The target is a septal ring lytic transglycosylase of the RlpA family from Legionella, possibly a single domain of it: MYAMTAAHPTLPFATRVRVKNLNNGRTILVRITDRGPFLSNRIIDLSFAAAKKLGIKGIAPVEIEVV

The starting design is an 85-residue minibinder: NVYFLIFFEGIPAKLLRRVYSEKAERFRKEGKISDRLLEVLTRALERALKAGKSNFILEVKSKKDANQVMNLMNEVFAEIDKEMQ

The predicted pose of the binder on its target:
């Protein structure tokens, strides 16, 4: 099944977050379904499917917006 | 603040750890990245690798920090690309 999800240390579960790859303009929408990572509150983990859909090779700047 | 997605799917963890360590130590010795920022980045990467993840998003607080992270990671990925040919 298609799982566009992310882990975030503090955002409520089911919160929708939009992530935009600023290099190629691709945008995805993910739902927070898991806690973590707990290395500073500022790190978010995307599911593999979400990260792959953004079309990133290596490192890219992203924009993150809670919707 | 600046956010980076760092994506390493398909890279063997042992290779990524080795190349990252080599480039990171050189950057530290040459003053191209602060010890504090390097510690943050290193911990984030190791945590992701230990958890079996293939990506993470890092927030950096300044444009200077963002440039340092980007320069380091671009060199890491460039070397990995070369070694995986």
């Amino acid at each position: 099944m298609y799982a566009m999800t992310a882990a975030h240390p503090t955002l409520p579960f089911a919160t929708r977050v939009r992530v935009k790859n600023l290099n190629n303009g691709r945008t995805i929408l993910v739902r927070i379904t898991d806690r973590g990572p707990f290395l500073s509150n500022r790190i978010i983990d995307l599911s593999f499917a979400a990260a792959k859909k953004l079309g990133i090779k290596g490192i890219a700047p992203v924009e993150i917006e809670v919707v | 603040n600046v956010y980076f997605l760092i994506f390493f799917e398909g890279i063997p963890a042992k290779l990524l750890r080795r190349v990252y360590s080599e480039k990171a130590e050189r950057f530290r010795k040459e003053g191209k990245i602060s010890d504090r920022l390097l510690e943050v980045l290193t911990r984030a990467l190791e945590r992701a690798l230990k958890a079996g993840k293939s990506n993470f998003i890092l927030e950096v607080k300044s444009k200077k920090d963002a440039n340092q992270v980007m320069n380091l990671m671009n060199e890491v990925f460039a070397e990995i690309d070369k070694e995986m040919q």

The site runs from target Leu39 to Ile64. The binder's first strand makes backbone hydrogen bonds with target Gly58, Ala60 and Val62, and its side chains reach a helix carrying target Phe48 and Ala51. Its second strand and second helix face the loop from target Leu39 to Leu46, while its third helix rests on target Gly58 and Ile59.

Every structure and effect here is predicted, and none is measured. Residues belong to the binder unless marked as the target's. Each mutant is built on and compared with the incumbent, the best design so far.

## Mutant 1

Asn1 has no lasting target contact, and Arg47 only grazes target Leu39. How does Asn1Gln + Arg47His stack up against the starting design?

It is predicted to come out ahead, and becomes the incumbent. His47 rests against target Leu39 and hydrogen-bonds to target Arg42. Elsewhere, Leu5 gains target Leu54 and Lys53 gains target Asp45. Gln1 stays out of the interface, so the compact, polar ring at 47 is the likelier cause, though neither edit is tested alone.

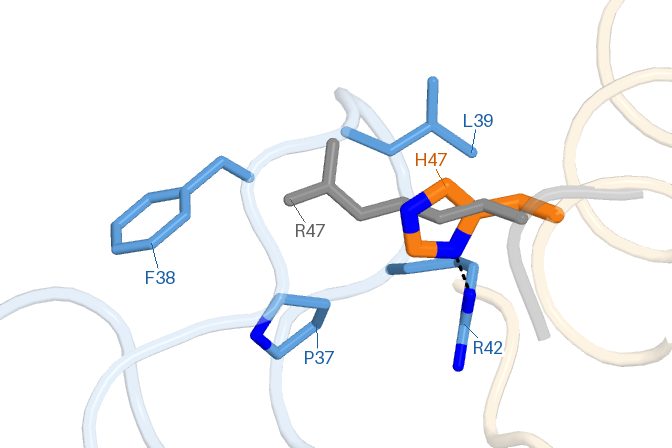
Arg47His beside target Pro37, Phe38, Leu39 and Arg42, with the old side chain gray, the new one orange and target residues blue. Each close-up shows one of several predicted models, with close polar atoms joined by dashes; a bond that most other predictions lack is treated as absent in the text.

## Mutant 2

Lys53, in a loop, leans on target Asp45. Glu59, in the second strand, lies against target Asn41 and Ile43 and pairs its backbone with the former. Should Lys53Tyr + Glu59Met go into affinity maturation?

No; it seems to undermine predicted binding severely. Tyr53 still meets target Asp45, but Met59 only brushes target Asn41, and the hydrogen bonds there are gone. Loosened strand pairing is a plausible cause, as is removing a positive charge beside an aspartate.

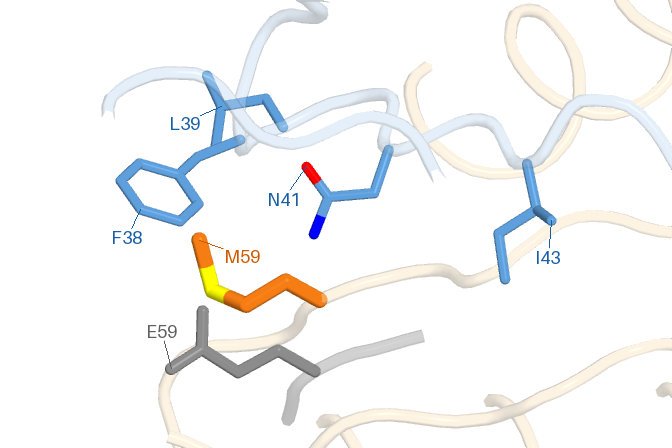
Glu59Met with target Phe38, Leu39, Asn41 and Ile43.

## Mutant 3

Tyr3, in the first strand, covers target Ile43 and Ile64 and pairs with target Val62. Asn74, in the third helix, hardly reaches target Ile59. What does Tyr3Met + Asn74Phe do to affinity?

It lowers the computed affinity. Met3 keeps the same partners and Phe74 settles on target Ile59, so the contacts do not explain the drop.

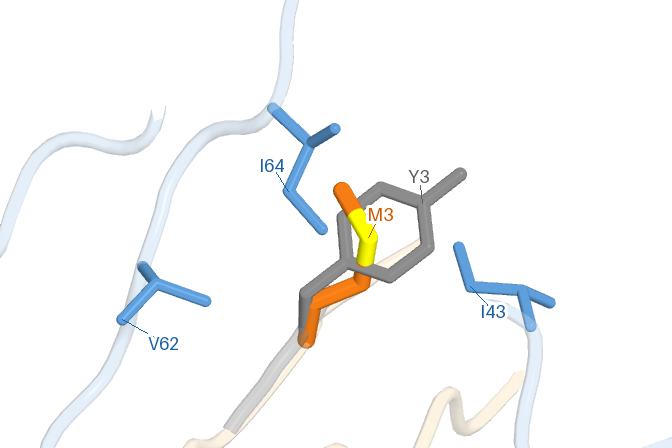
Tyr3Met with target Ile43, Val62 and Ile64.

## Mutant 4

On the second strand, Phe56 lies against target Arg42, and Glu59 bonds to the backbone of target Asn41. Is the effect of Phe56Gln + Glu59Pro on affinity positive, negative or null?

The predicted effect is strongly negative, and the binder can no longer be placed reliably on the target. Proline lacks a backbone amide hydrogen and fits strands poorly, so it may disrupt the pairing. Losing the ring at 56 could also contribute.

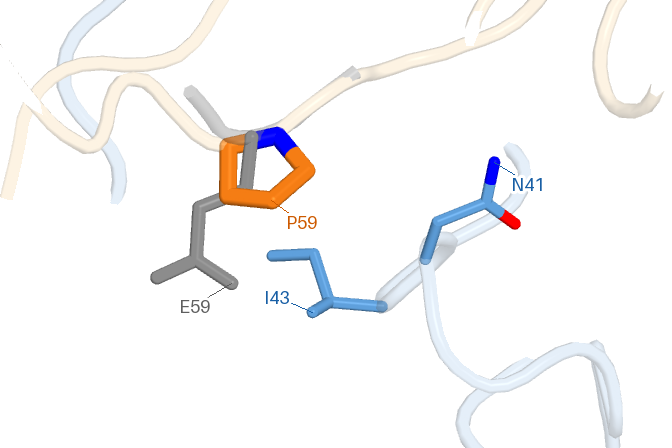
Glu59Pro with target Asn41 and Ile43.

## Mutant 5

Ala48, in the second helix, skims target Arg42, while Phe77, in the third, covers target Gly58. How does Ala48Gln + Phe77Asn compare with the incumbent?

It falls far behind in modelled binding. Gln48 hydrogen-bonds to target Asp45, which also forms a salt bridge with Lys53, but Asn77 scarcely reaches target Gly58 and Ile59. Glycine leaves its backbone exposed to a broad ring, and the new polar contacts may not repay the loss of that cover.

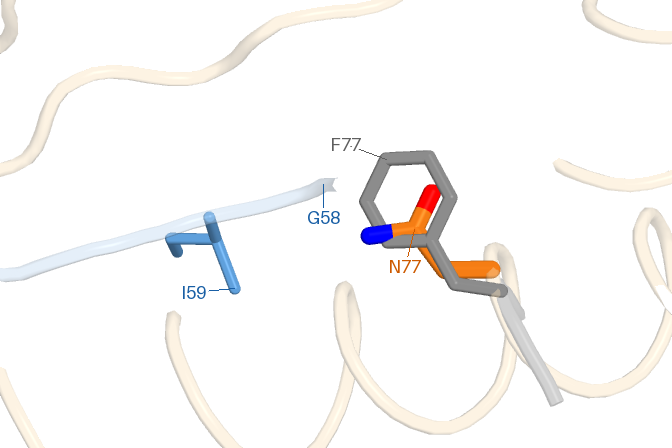
Phe77Asn with target Gly58 and Ile59.

## Mutant 6

In the second helix, Ala44 sits against target Arg42, which Ala48 just grazes. Does Ala44Met + Ala48Pro belong in affinity maturation?

It is optional; predicted binding seems unaffected, and the incumbent stays. Met44 turns to target Leu39, Pro48 has no lasting contact, and Lys53 forms a salt bridge with target Asp45. Proline usually strains a helix, so it is either tolerated here or offset by the other edit.

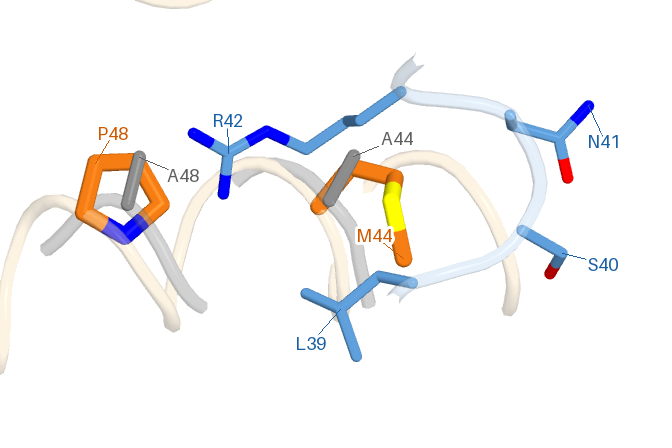
Ala44Met + Ala48Pro with target Leu39, Ser40, Asn41 and Arg42.

## Mutant 7

Leu58, in the second strand, rests on target Asn41, and Phe77 on target Gly58. What happens to affinity with Leu58Ile + Phe77Met?

It is predicted to drop sharply. Met77 still contacts target Gly58, but Ile58 nearly loses target Asn41, and Leu5 leaves target Leu54. Isoleucine's branch near the backbone may fit poorly, or flexible methionine may be a weak substitute for a flat ring.

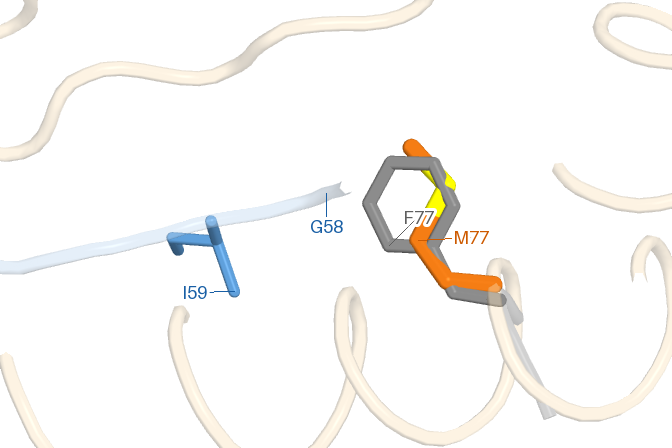
Phe77Met with target Gly58 and Ile59.

## Mutant 8

Ile6, in the first strand, touches target Ile59, while His47 engages target Leu39 and Arg42. Is Ile6Trp + His47Gln positive, negative or null for affinity?

It is strongly negative in the prediction. Trp6 and Gln47 preserve those contacts, including the hydrogen bond to target Arg42, leaving the loss unexplained. Strain from tryptophan's bulk is one possibility.

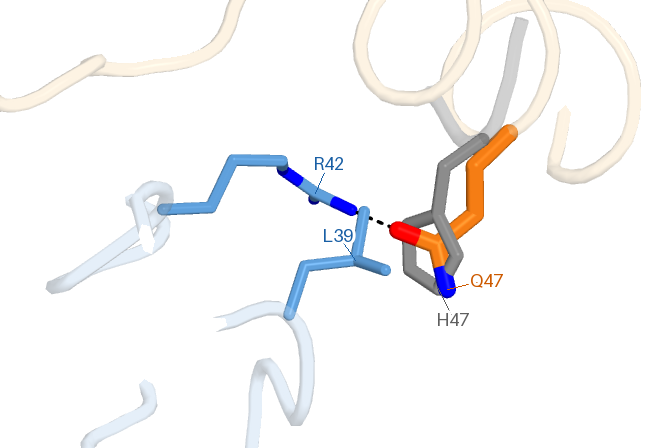
His47Gln with target Leu39 and Arg42.

## Mutant 9

Phe7, in the first strand, nestles among target Phe48, Ala51, Lys52 and Ile56. His47 meets target Leu39 and Arg42. Where does Phe7Asn + His47Glu stand against the incumbent?

It stands behind on computed binding. Asn7 keeps its backbone bond to target Gly58 and hydrogen-bonds to the backbone of target Ile56, but loses the target helix. Glu47 stays on target Leu39 while its hydrogen bond moves to target Ser40. A small amide probably cannot replace the nonpolar surface of Phe7.

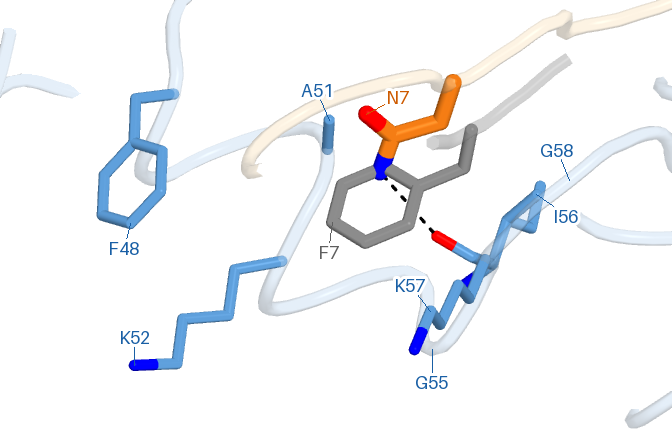
Phe7Asn with target Phe48, Ala51, Lys52, Ile56 and Gly58.

## Mutant 10

Leu5 reaches from the first strand to target Ala51 and Leu54, and Lys53 lies against target Asp45. Should Leu5Val + Lys53Met be carried forward?

No; it is expected to weaken binding. Val5 remains paired with target Ala60, but its side chain now meets target Ile56 and Val62, apparently too short to reach the helix. Met53 still touches target Asp45 without offering a complementary charge, which may also matter.

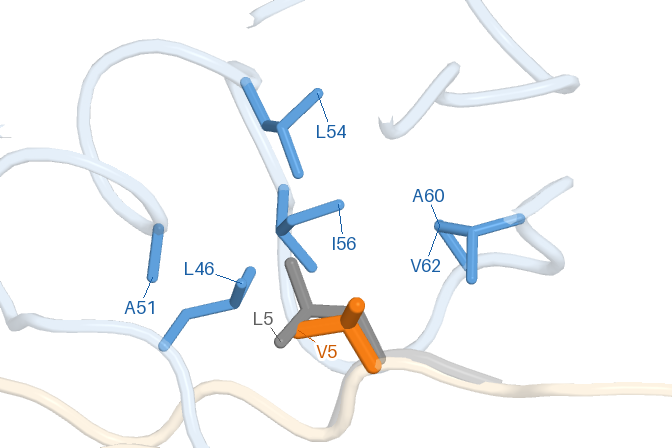
Leu5Val with target Leu46, Ala51, Leu54, Ile56, Ala60 and Val62.

## Mutant 11

Phe7 occupies the patch of target Phe48, Ala51, Lys52 and Ile56, and Phe56 flanks target Arg42. What does Phe7Met + Phe56Asp do to affinity?

It greatly lowers predicted affinity. Met7 holds most of the patch but loses target Lys52. Asp56 makes a salt bridge with target Arg42, yet also sits close to target Asp45. Repulsion between the acids, along with the loss of both rings, may outweigh the bridge.

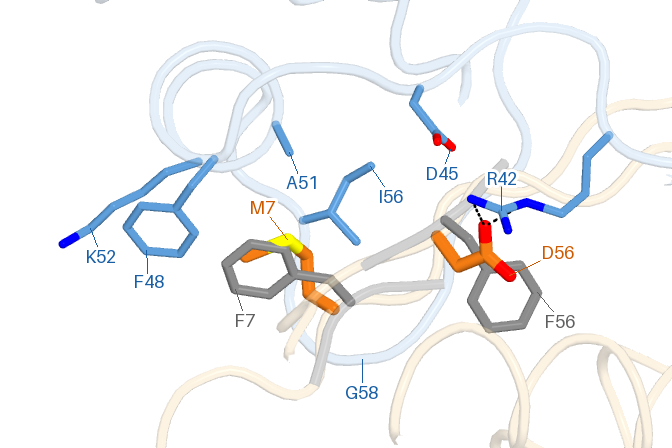
Phe7Met + Phe56Asp with target Arg42, Asp45, Phe48, Ala51, Lys52 and Ile56.

## Mutant 12

Leu5 contacts target Ala51 and Leu54, while Ala48 only brushes target Arg42. Is the effect of Leu5Val + Ala48Asp positive, negative or null?

The modelled effect on affinity is large and negative. Val5 again trades the helix for target Ile56 and Val62. Salt bridges from Asp48 to target Arg42 and from Lys53 to target Asp45 do not rescue it. The drop exceeds that of the earlier Leu5Val mutant, perhaps because aspartate suits helices poorly, though that mutant also differs at 53.

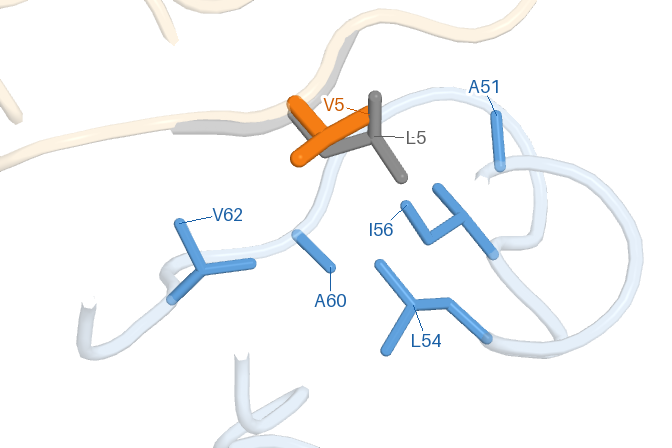
Leu5Val with target Ala51, Leu54, Ile56, Ala60 and Val62.

## Mutant 13

Glu9, in the loop after the first strand, leans on target Phe48. Tyr20, in the first helix, has no lasting target contact. How does Glu9Asp + Tyr20His measure up against the incumbent?

It moves ahead on predicted binding and becomes the incumbent, with Gln1 and His47 retained. Asp9 still meets target Phe48 and His20 stays off the interface, so the contacts reveal no cause. Aspartate might steady the loop, or histidine might act through the fold.

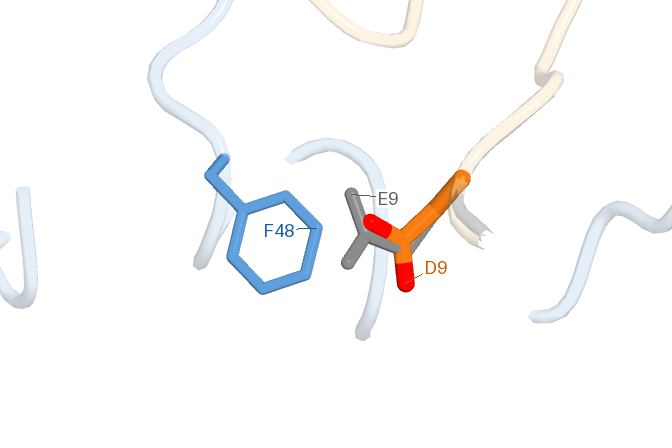
Glu9Asp with target Phe48.

## Mutant 14

Phe7 and Asp9 both touch target Phe48, and Phe7 also reaches target Ala51, Lys52 and Ile56. Should Phe7Arg + Asp9Asn enter affinity maturation?

No; computed binding suffers. Arg7 hydrogen-bonds to the backbone of target Ile56 and keeps the old partners except target Phe48, which Asn9 still touches. The lost contact between rings may be responsible, or the shift toward positive charge near target Lys52.

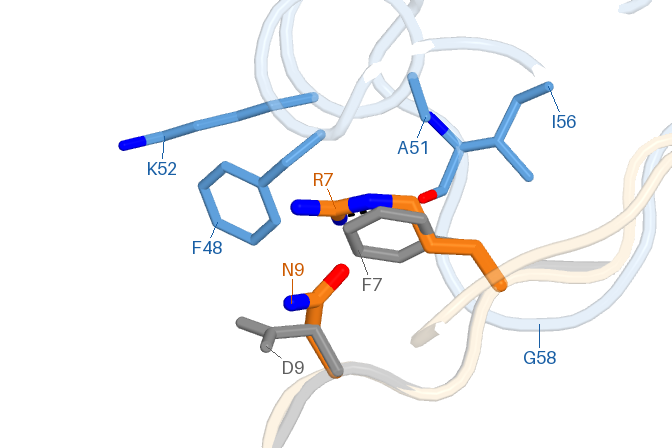
Phe7Arg + Asp9Asn with target Phe48, Ala51, Lys52, Ile56 and Gly58.

## Mutant 15

Val40, in the second helix, abuts target Asn41, and Phe77 covers target Gly58. How does Val40Met + Phe77His change affinity?

It reduces the expected affinity, although both new residues keep the same partners. The contacts offer no explanation, but a preference for a large nonpolar ring at 77 would fit the asparagine and methionine mutants too.

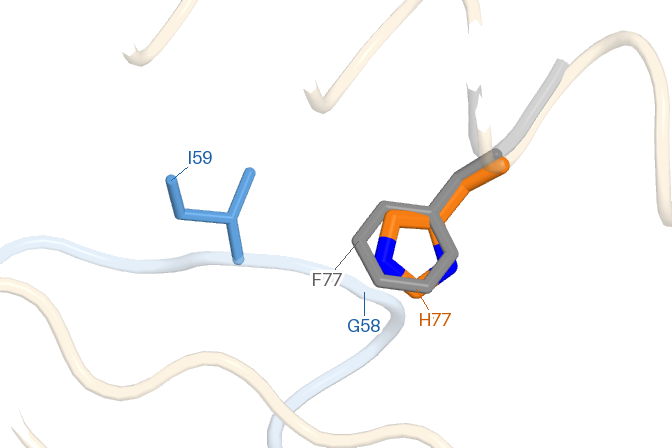
Phe77His with target Gly58 and Ile59.

## Mutant 16

Leu5 now touches target Ala51, Leu54 and Ile56, and Ala44 meets target Arg42. Is Leu5Phe + Ala44Arg positive, negative or null for affinity?

It is roughly null in the prediction, so the incumbent stays. Phe5 spreads across target Leu46, Ala51, Leu54, Gly55 and Val62, and Asp9 gains a salt bridge with target Lys52. Meanwhile Arg44 moves to target Leu39, His47 loses its hydrogen bond to target Arg42, and Val40 and Phe56 lose contacts on the same loop. Gains on one side may cancel losses on the other.

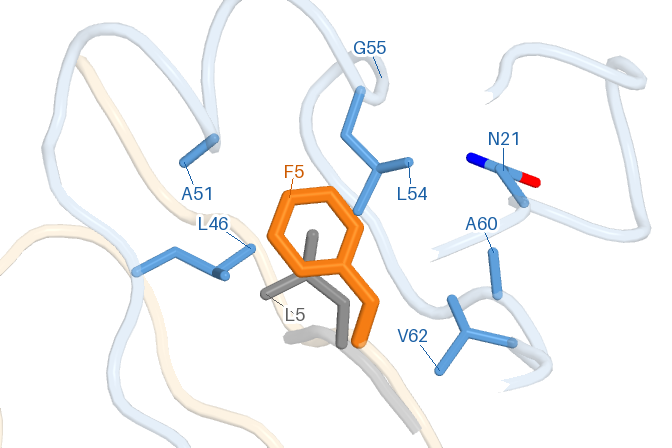
Leu5Phe with target Leu46, Ala51, Leu54, Gly55, Ala60 and Val62.

## Mutant 17

Phe4, in the first strand, lies over target Ile59 and Pro61. Arg43, in the second helix, grazes target Leu39. How does Phe4Tyr + Arg43Tyr stack up against the incumbent?

It trails in predicted binding. Tyr4 keeps its partners and Tyr43 settles on target Leu39, but Leu5 loses target Ala51. The added hydroxyl at 4 might nudge the strand, though the contacts give little to go on.

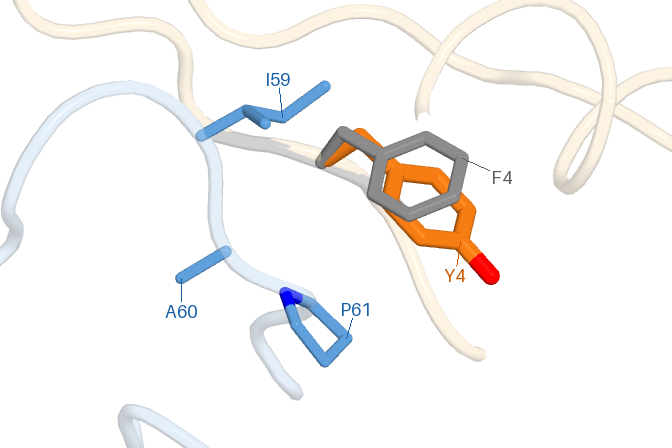
Phe4Tyr with target Ile59, Ala60 and Pro61.

## What does this target want from a binder?

The best design is mutant 13, which carries Asn1Gln + Glu9Asp + Tyr20His + Arg47His. It is predicted to bind far better than the start, with a confidently modelled interface.

Its sequence is: QVYFLIFFDGIPAKLLRRVHSEKAERFRKEGKISDRLLEVLTRALEHALKAGKSNFILEVKSKKDANQVMNLMNEVFAEIDKEMQ

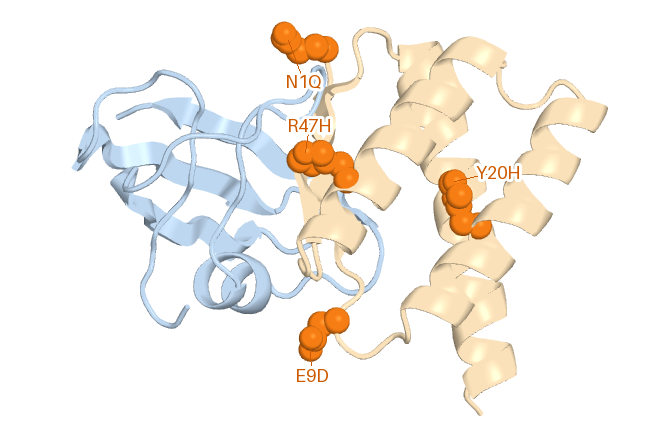
The final complex, with the target pale blue, the binder pale orange and side chains that differ from the start as orange spheres.

The predictions favor backbone pairing on both sides of the site: Tyr3, Leu5 and Phe7 with target Val62, Ala60 and Gly58, and Glu59 with target Asn41. Side-chain preferences are less certain, because every mutant combines edits.

Along the first strand, they favor tyrosine at 3, phenylalanine at 4 and 7, isoleucine at 6, and a nonpolar residue at 5 long enough to reach the target helix, such as leucine or perhaps phenylalanine. Phenylalanine is also preferred at 77, over target Gly58. Ile57 and Met73 add nonpolar contacts but are untested.

Along the target loop, the favored set is His47 against target Leu39 and Arg42, Phe56 on that same arginine, Leu58 on target Asn41, and Lys53 beside target Asp45. Elsewhere, Asp9 and His20 are favored as a pair.

The predictions argue against proline or methionine at 59, valine at 5, tryptophan at 6, aspartate at 48 or 56, and giving up the interface's aromatic rings. In these models, a new hydrogen bond or salt bridge does not make up for a lost ring.